Researcher: A methionine lies amid the strands of this site on PhnG, a subunit of alphaproteobacterial alpha-D-ribose 1-methylphosphonate 5-triphosphate synthase.

The target is: MALSGNGLDQTPDGNVATDIARRQRLLSVLARAPSKDLVSRWKQTGLDPSVELLRGPESGLVALQGRAGGTGQPFHVGEVSATRVTVRIGSGQVGHAMISGRDARKAQLVAVIDALAQDPGHAELVEREIVAPLEQLERAADARIRQETAATRVNFFTMVRGED

The starting 76-residue minibinder is: SLDAEGMSLADVAKEIIREVLGIEDEEQVERDGARLLMGLQALAPAEEGEVPPVNFIDADGEPRELRIRNLFRSSN

Predicted structure:
């Protein structure tokens, strides 16, 4: 790791809480991305790391149970279909994925990207070429929906309040 | 099922916060949904089928504990 030219007291990425948050954002963005967009971004990188499957891909159900106050009688919330994968890439990092449904190819790709994001040699490329673009596409789609909703809401509020 | 319309696991988590905890505040749905999603994703590396439960406050102000366990079976 190269030290910053402005100070030896800066730690470039040693905060465990920051690393956990960064990884959770990455996994959330990738899981929400449509499979076609994820595959397209992956193909554009040209990457082909060696991959060892440590677990899965395997599909199954995730059960959620609730209870009042932590000590009350349990009640069944529901079950959701999901697929999980754990991989190790050739540089040694381990990646995980859990996605809804049964798309084993997407799950494996997410796990591989998660592992690559932990590899210093690939972390910036993964962020720049995959995660940030997919997040931006999602944000742009959400913003368009919000702008259309806000325009409708402004007209409604003006009519209801009588403030033209 | 919750995955019938191609919902992501993040979307499933938020729907659970709305339906089970009764939360209508969308900012709180986002925050609590993210916490539940973290619990769901922790199942990926888990050797056993459970992760620590996640604690929430429902719309009535009552504490709720959600336990997450997988029912996976090896399909290899």
């Amino acid at each position: 790791m190269a030290l910053s030219g402005n100070g030896l007291d800066q730690t470039p990425d040693g905060n465990v809480a920051t690393d956990i948050a960064r990884r959770q954002r990455l996994l959330s963005v990738l899981a929400r991305a449509p499979s076609k967009d994820l595959v397209s971004r992956w193909k554009q990188t040209g990457l082909d790391p060696s991959v060892e499957l440590l677990r899965g891909p395997e599909s199954g159900l995730v059960a959620l149970q609730g209870r009042a106050g932590g000590t009350g009688q349990p009640f069944h919330v529901g079950e959701v279909s999901a697929t999980r994968v754990t991989v190790r890439i050739g540089s040694g990092q381990v990646g995980h994925a859990m996605i809804s449904g049964r798309d084993a190819r997407k799950a494996q790709l997410v796990a591989v990207i998660d592992a690559l994001a932990q590899d210093p040699g690939h972390a910036e490329l993964v962020e720049r070429e995959i995660v940030a673009p997919l997040e931006q596409l999602e944000r742009a789609a959400d913003a368009r929906i919000r702008q259309e909703t806000a325009a409708t809401r402004v007209n409604f509020f003006t009519m209801v309040r009588g403030e033209d | 099922s919750l995955d019938a319309e191609g919902m992501s696991l993040a979307d499933v988590a938020k729907e659970i916060i709305r339906e089970v905890l009764g939360i209508e505040d969308e900012e709180q749905v986002e925050r609590d949904g993210a916490r539940l999603l973290m619990g769901l994703q922790a199942l990926a590396p888990a050797e056993e089928g459970e992760v620590p439960p996640v604690n929430f406050i429902d719309a009535d102000g009552e504490p709720r504990e959600l336990r997450i366990r997988n029912l996976f079976r090896s399909s290899n």

Modeller: All structures and binding outcomes here are computed from modelled interfaces, not measured. Each variant edits the incumbent, the best binder so far, and is compared with it.

Researcher: Can phenylalanine in place of Ala4 out-bind the start?

Modeller: Yes, it is predicted to, and becomes the incumbent. Alanine has no steady contact from this loop, whereas the ring reaches target Gly78 and Val80, probably burying nonpolar surface. Binder Leu2 also gains a backbone hydrogen bond with target Val77.

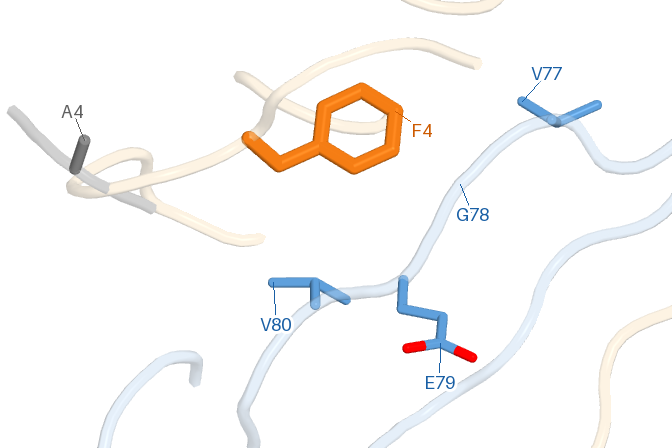
Phenylalanine (orange) in place of Ala4 (gray, overlaid), with target Val77 to Val80 (blue). Each close-up shows one of several predicted models, with close polar atoms joined by dashes; the text follows the consensus of the predictions, so the two can differ.

Researcher: Is glutamine in place of Ala46 an improvement?

Modeller: No, a predicted step backward. This loop's backbone keeps its hydrogen bond to target Arg55 and adds one to Arg84, so the contacts don't explain it.

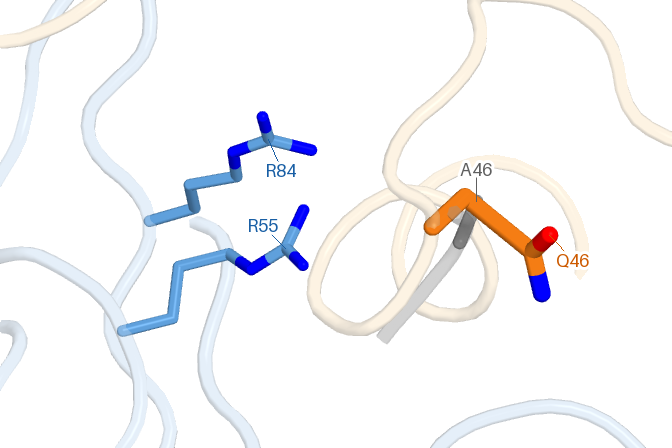
Glutamine in place of Ala46, with target Arg55 and Arg84.

Researcher: Is binding preserved, improved or reduced with lysine in place of Leu9 and tyrosine in place of Gln41?

Modeller: Greatly reduced, by prediction, with no reliable placement. In the incumbent, both helical residues touch target Met98, with Leu9 also against target Val80 and Ile99. A buried charge or a crowded ring could be responsible.

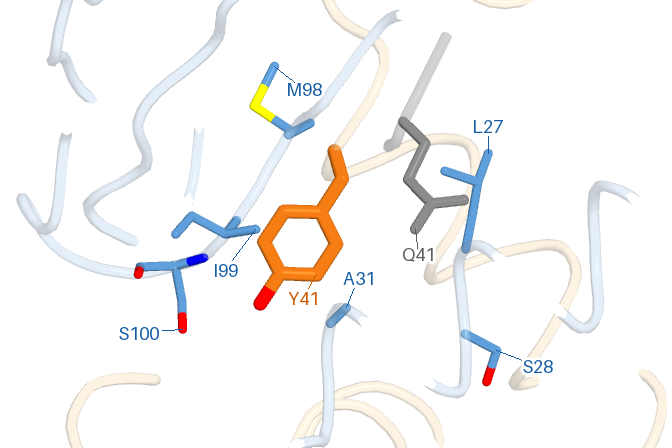
Tyrosine in place of Gln41, laid onto the earlier pose, with target Leu27 and Met98.

Researcher: Is serine in place of both Leu66 and Ile68 positive, negative or null for affinity?

Modeller: Strongly negative, the prediction says, and the pose becomes uncertain. Both strand residues only graze the target, around Val62 to Gly66, so their hydrophobic bulk may instead support the binder's fold.

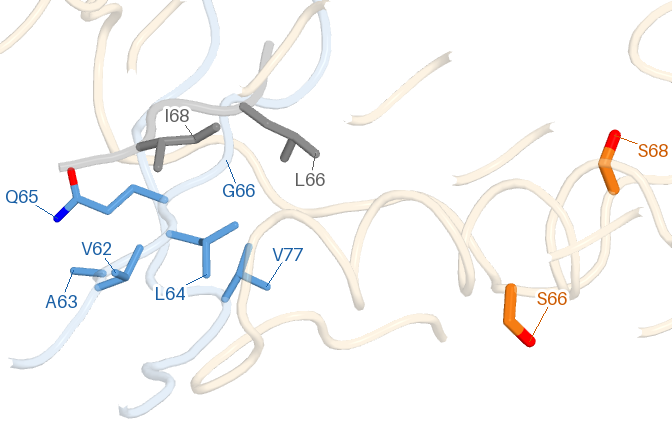
Serines in place of Leu66 and Ile68, laid onto the earlier pose, with target Val62 to Gly66.

Researcher: Is glycine in place of Ala10 likely to hurt?

Modeller: No, predicted binding stays about the same, so the incumbent stands. The first helix loses a methyl group resting against target Arg32, apparently a dispensable contact.

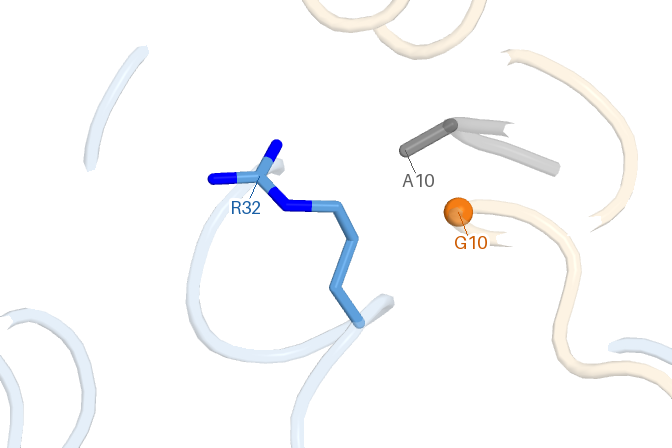
Glycine in place of Ala10, with target Arg32.

Researcher: Would leucine in place of Pro45 make binding worse or better?

Modeller: Worse, as modelled. Leucine still meets target His96, but the backbone hydrogen bond to target Arg55 goes. Proline's rigidity may shape this loop.

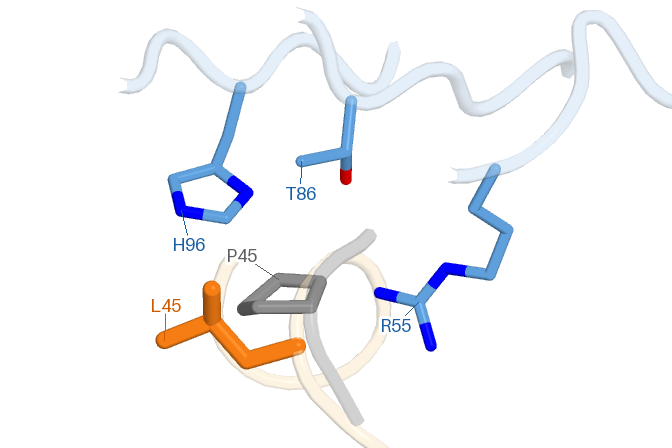
Leucine in place of Pro45, with target Arg55 and His96.

Researcher: Can glutamate in place of Lys14, with phenylalanine in place of Leu37, out-bind the incumbent?

Modeller: Yes, by a large predicted margin, and both carry forward. On the first helix, a positive charge near target Arg32 gives way to a salt bridge, and binder Asp11 gains one too. On the second, the ring covers target Leu27, Ser28 and Ala31, where leucine meets only Ser28. Either edit could supply the gain.

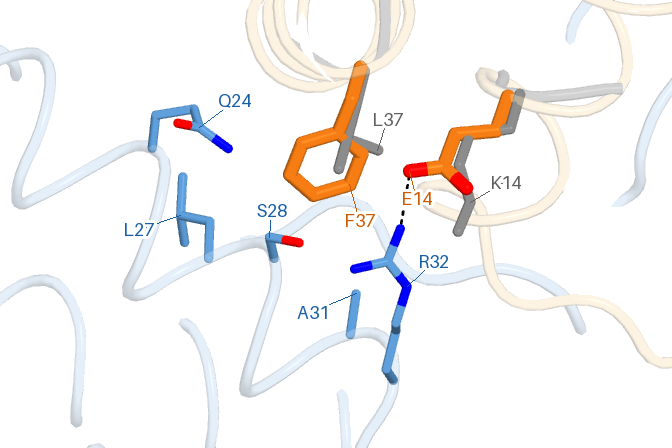
Phenylalanine in place of Leu37 and glutamate in place of Lys14, with target Leu27, Ser28, Ala31 and Arg32.

Researcher: Is it an improvement to put leucine in place of Ser1, tryptophan in place of both Ile16 and Ala46, and glutamine in place of binder Arg67?

Modeller: No, a computed step backward. Trp16 extends its contact to target Gly78 through Val80, and Gln67 removes a like charge near target Arg67. Trp46 keeps its backbone bonds, while Leu1 finds no steady partner. Binder Ala44 loses target Met98, so the added bulk may disturb the fit.

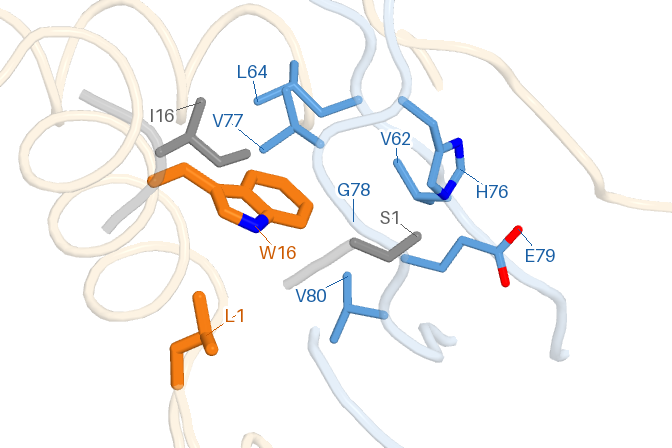
Tryptophan in place of Ile16 and leucine in place of Ser1, with target Leu64 and His76 to Val80.

Researcher: How does binding fare with isoleucine in place of Met7, tryptophan in place of Ala10, valine in place of binder Arg67 and threonine in place of Phe72?

Modeller: Reduced, by prediction. Ile7 and Val67 keep their backbone bonds, and Trp10 adds target Ser28, but the salt bridges to target Arg32 vanish. Thr72 gives up the loop ring's broad contact with target Glu58 to Leu61, Ala82, Arg84 and Met98, a plausible cause, though not isolated.

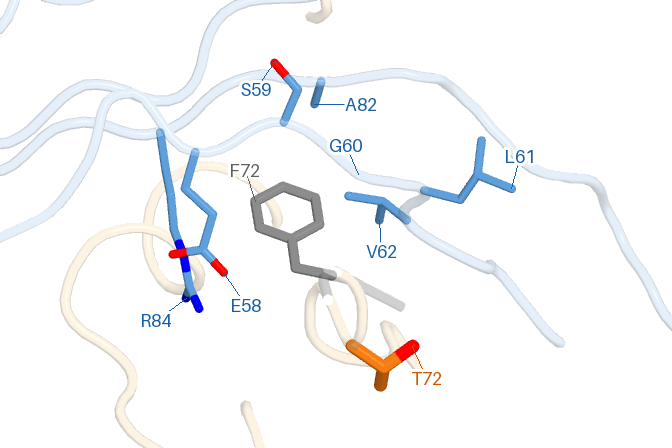
Threonine in place of Phe72, with target Glu58 to Val62, Ala82 and Arg84.

Researcher: How do you rate valine in place of both Ile16 and Arg64, serine in place of Asn70 and proline in place of Arg73?

Modeller: Positive for predicted affinity, and all four carry forward. Pro73 meets target Glu58, where arginine has no steady contact, and binder Ser74 gains a backbone bond there, perhaps because the loop stiffens. Val16 loses target Leu64, Val64 loosens from target Ala68, and position 70 stays peripheral. No single edit can take the credit.

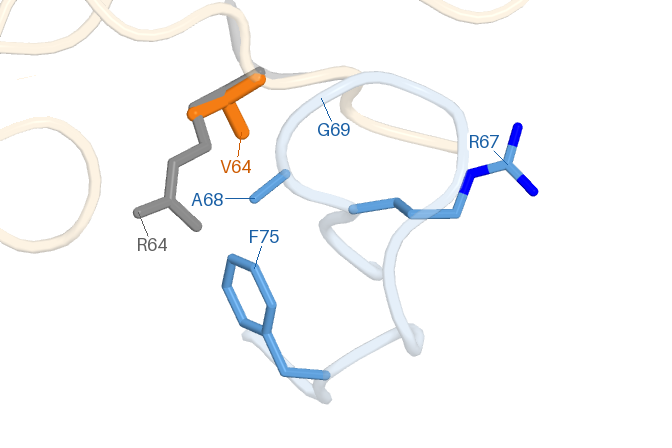
Valine in place of Arg64, with target Arg67, Ala68 and Phe75.

Researcher: Are isoleucine in place of Leu43 and valine in place of Phe72 likely to hurt?

Modeller: Yes, they are predicted to. Ile43 keeps leucine's contacts with target Val62, Met98 and Arg84. Val72 takes over a backbone bond to target Leu61 but loses the ring's broad contact, suggesting that hollow needs a larger side chain.

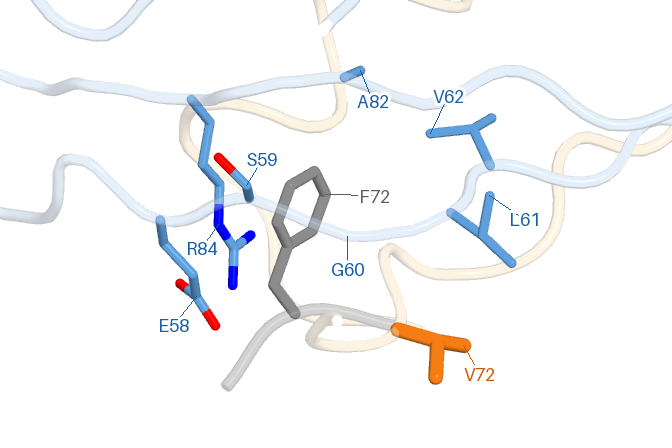
Valine in place of Phe72, with target Glu58 to Val62, Ala82 and Arg84.

Researcher: Would methionine in place of Gln41 be worse or better?

Modeller: Neither, as modelled, so glutamine stays. Both touch target Leu27 from the second helix. Methionine trades a hydrogen bond to target Met98's backbone for nonpolar contact with that residue, seemingly an even exchange.

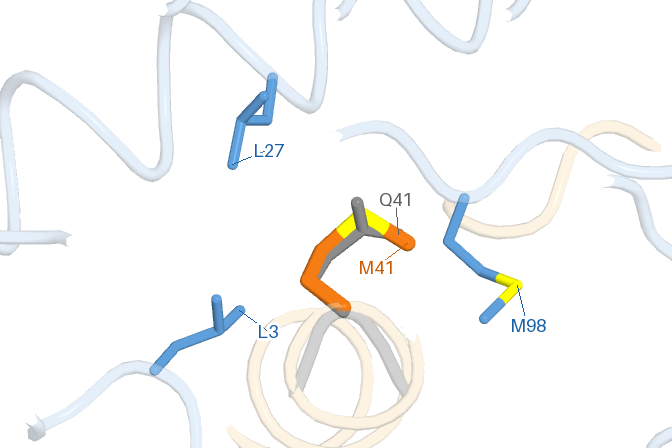
Methionine in place of Gln41, with target Leu27 and Met98.

Researcher: Can aspartate in place of Leu43, with glutamate in place of Ser75, out-bind the incumbent?

Modeller: No, it is predicted to fall short. Asp43 gains a salt bridge with target Arg55 but leaves Val62 and Met98, while Glu75 loses the serine's hydrogen bond to target Arg84. The charge pair may not repay the lost hydrophobic burial.

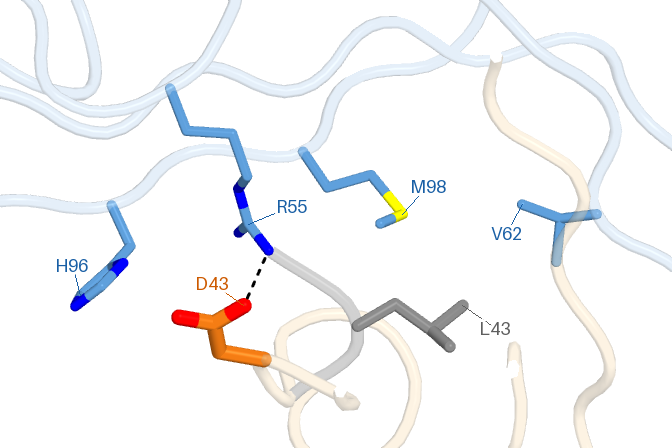
Aspartate in place of Leu43, with target Arg55, Val62, His96 and Met98.

Researcher: Is asparagine in place of both Ala34 and Ser75 an improvement?

Modeller: No, roughly equal by prediction, and neither is kept. Asn75 preserves the bond to target Arg84. Asn34, on the second helix, adds one to target Gln24, which may merely replace a bond to water.

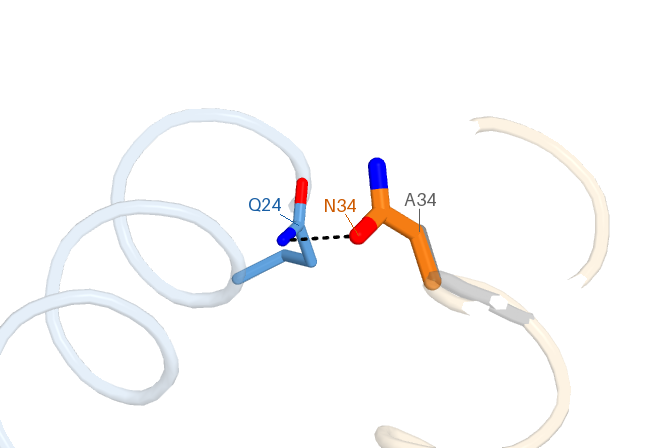
Asparagine in place of Ala34, with target Gln24.

Researcher: Is binding preserved with glutamate in place of Asp11, aspartate in place of both Ala44 and Glu65, and asparagine in place of Pro45?

Modeller: It is reduced, as computed. Glu11 and Asp65 lose salt bridges to target Arg32 and Arg67, respectively. Where the second helix ends, positions 44 and 45 let go of target Arg55, His96 and Met98, and neighbouring backbone bonds break. Any of these losses could contribute.

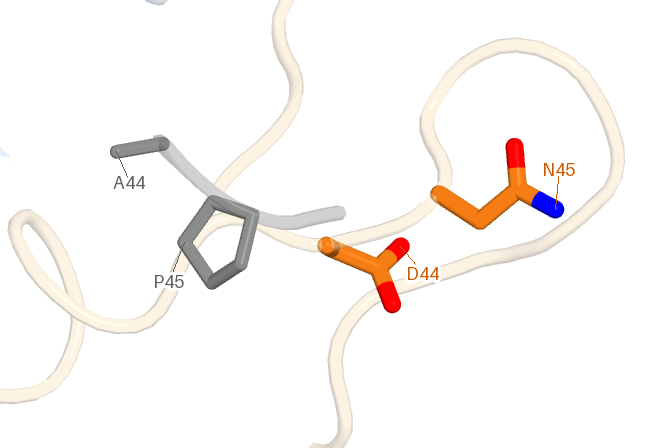
Aspartate in place of Ala44 and asparagine in place of Pro45, with the old binder overlaid.

Researcher: How do you rate serine in place of Ala10 with alanine in place of Val12?

Modeller: Most likely null for predicted affinity, so the incumbent stands. Ser10 adds a hydrogen bond to target Arg32, and Ala12 loses a faint contact with target Leu64. The salt bridges to Arg32 disappear, so they may be replaceable.

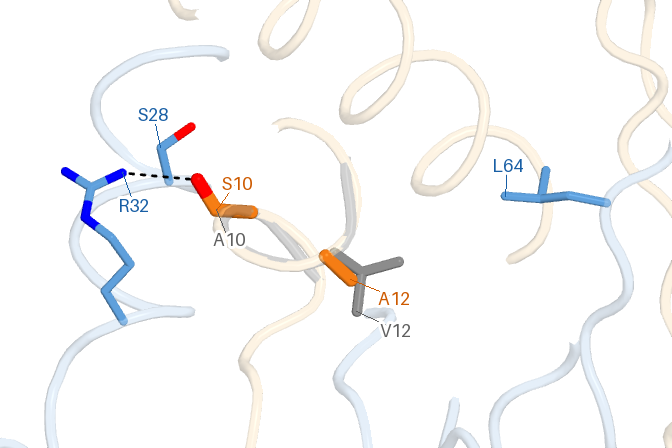
Serine in place of Ala10 and alanine in place of Val12, with target Ser28, Arg32 and Leu64.

Researcher: Are threonine in place of Ala44 and aspartate in place of Ala46 likely to hurt?

Modeller: Yes, weaker binding is expected. Both positions disengage, losing backbone bonds to target Arg55 and Arg84 and contact with His96 and Met98. Larger side chains may keep this turn from settling close.

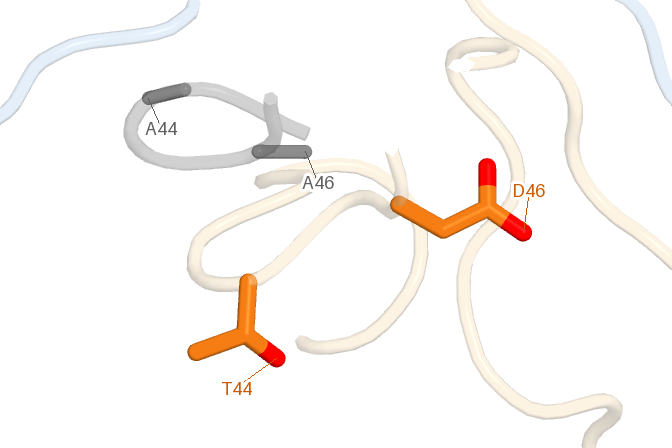
Threonine in place of Ala44 and aspartate in place of Ala46, with the old binder overlaid.

Researcher: Which design is best overall?

Modeller: The incumbent with Phe4, Glu14, Val16, Phe37, Val64, Ser70 and Pro73. Its modelled interface is confident, and it is predicted to bind far better than the start.

Its sequence is: SLDFEGMSLADVAEEVIREVLGIEDEEQVERDGARLFMGLQALAPAEEGEVPPVNFIDADGEPVELRIRSLFPSSN

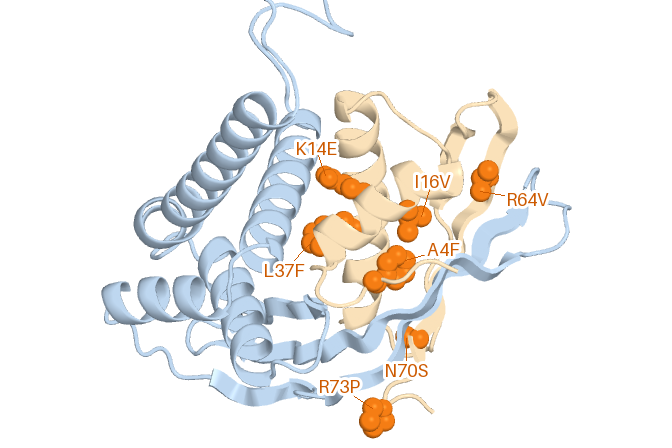
The final complex, target pale blue and binder pale orange, with side chains changed from the start as orange spheres.

Researcher: What does this target want from a binder?

Modeller: The predictions favor a binder strand pairing with the target's backbone from Leu61 to Gly69, with hydrophobic Leu66 and Ile68 retained in the binder. They favor aromatic rings at binder position 4 against target Val80, at 37 against the target's helix, and at 72 near target Ala82. Binder positions 9 and 43 should stay nonpolar around target Met98, and the compact Ala44, Pro45, Ala46 turn should offer its backbone to target Arg55 and Arg84. Acidic or small neutral side chains suit target Arg32.

Much of this is inferred from grouped edits, but the predictions argue against charging the hydrophobic contacts, putting serines at 66 and 68, shrinking Phe72 or enlarging the turn's side chains.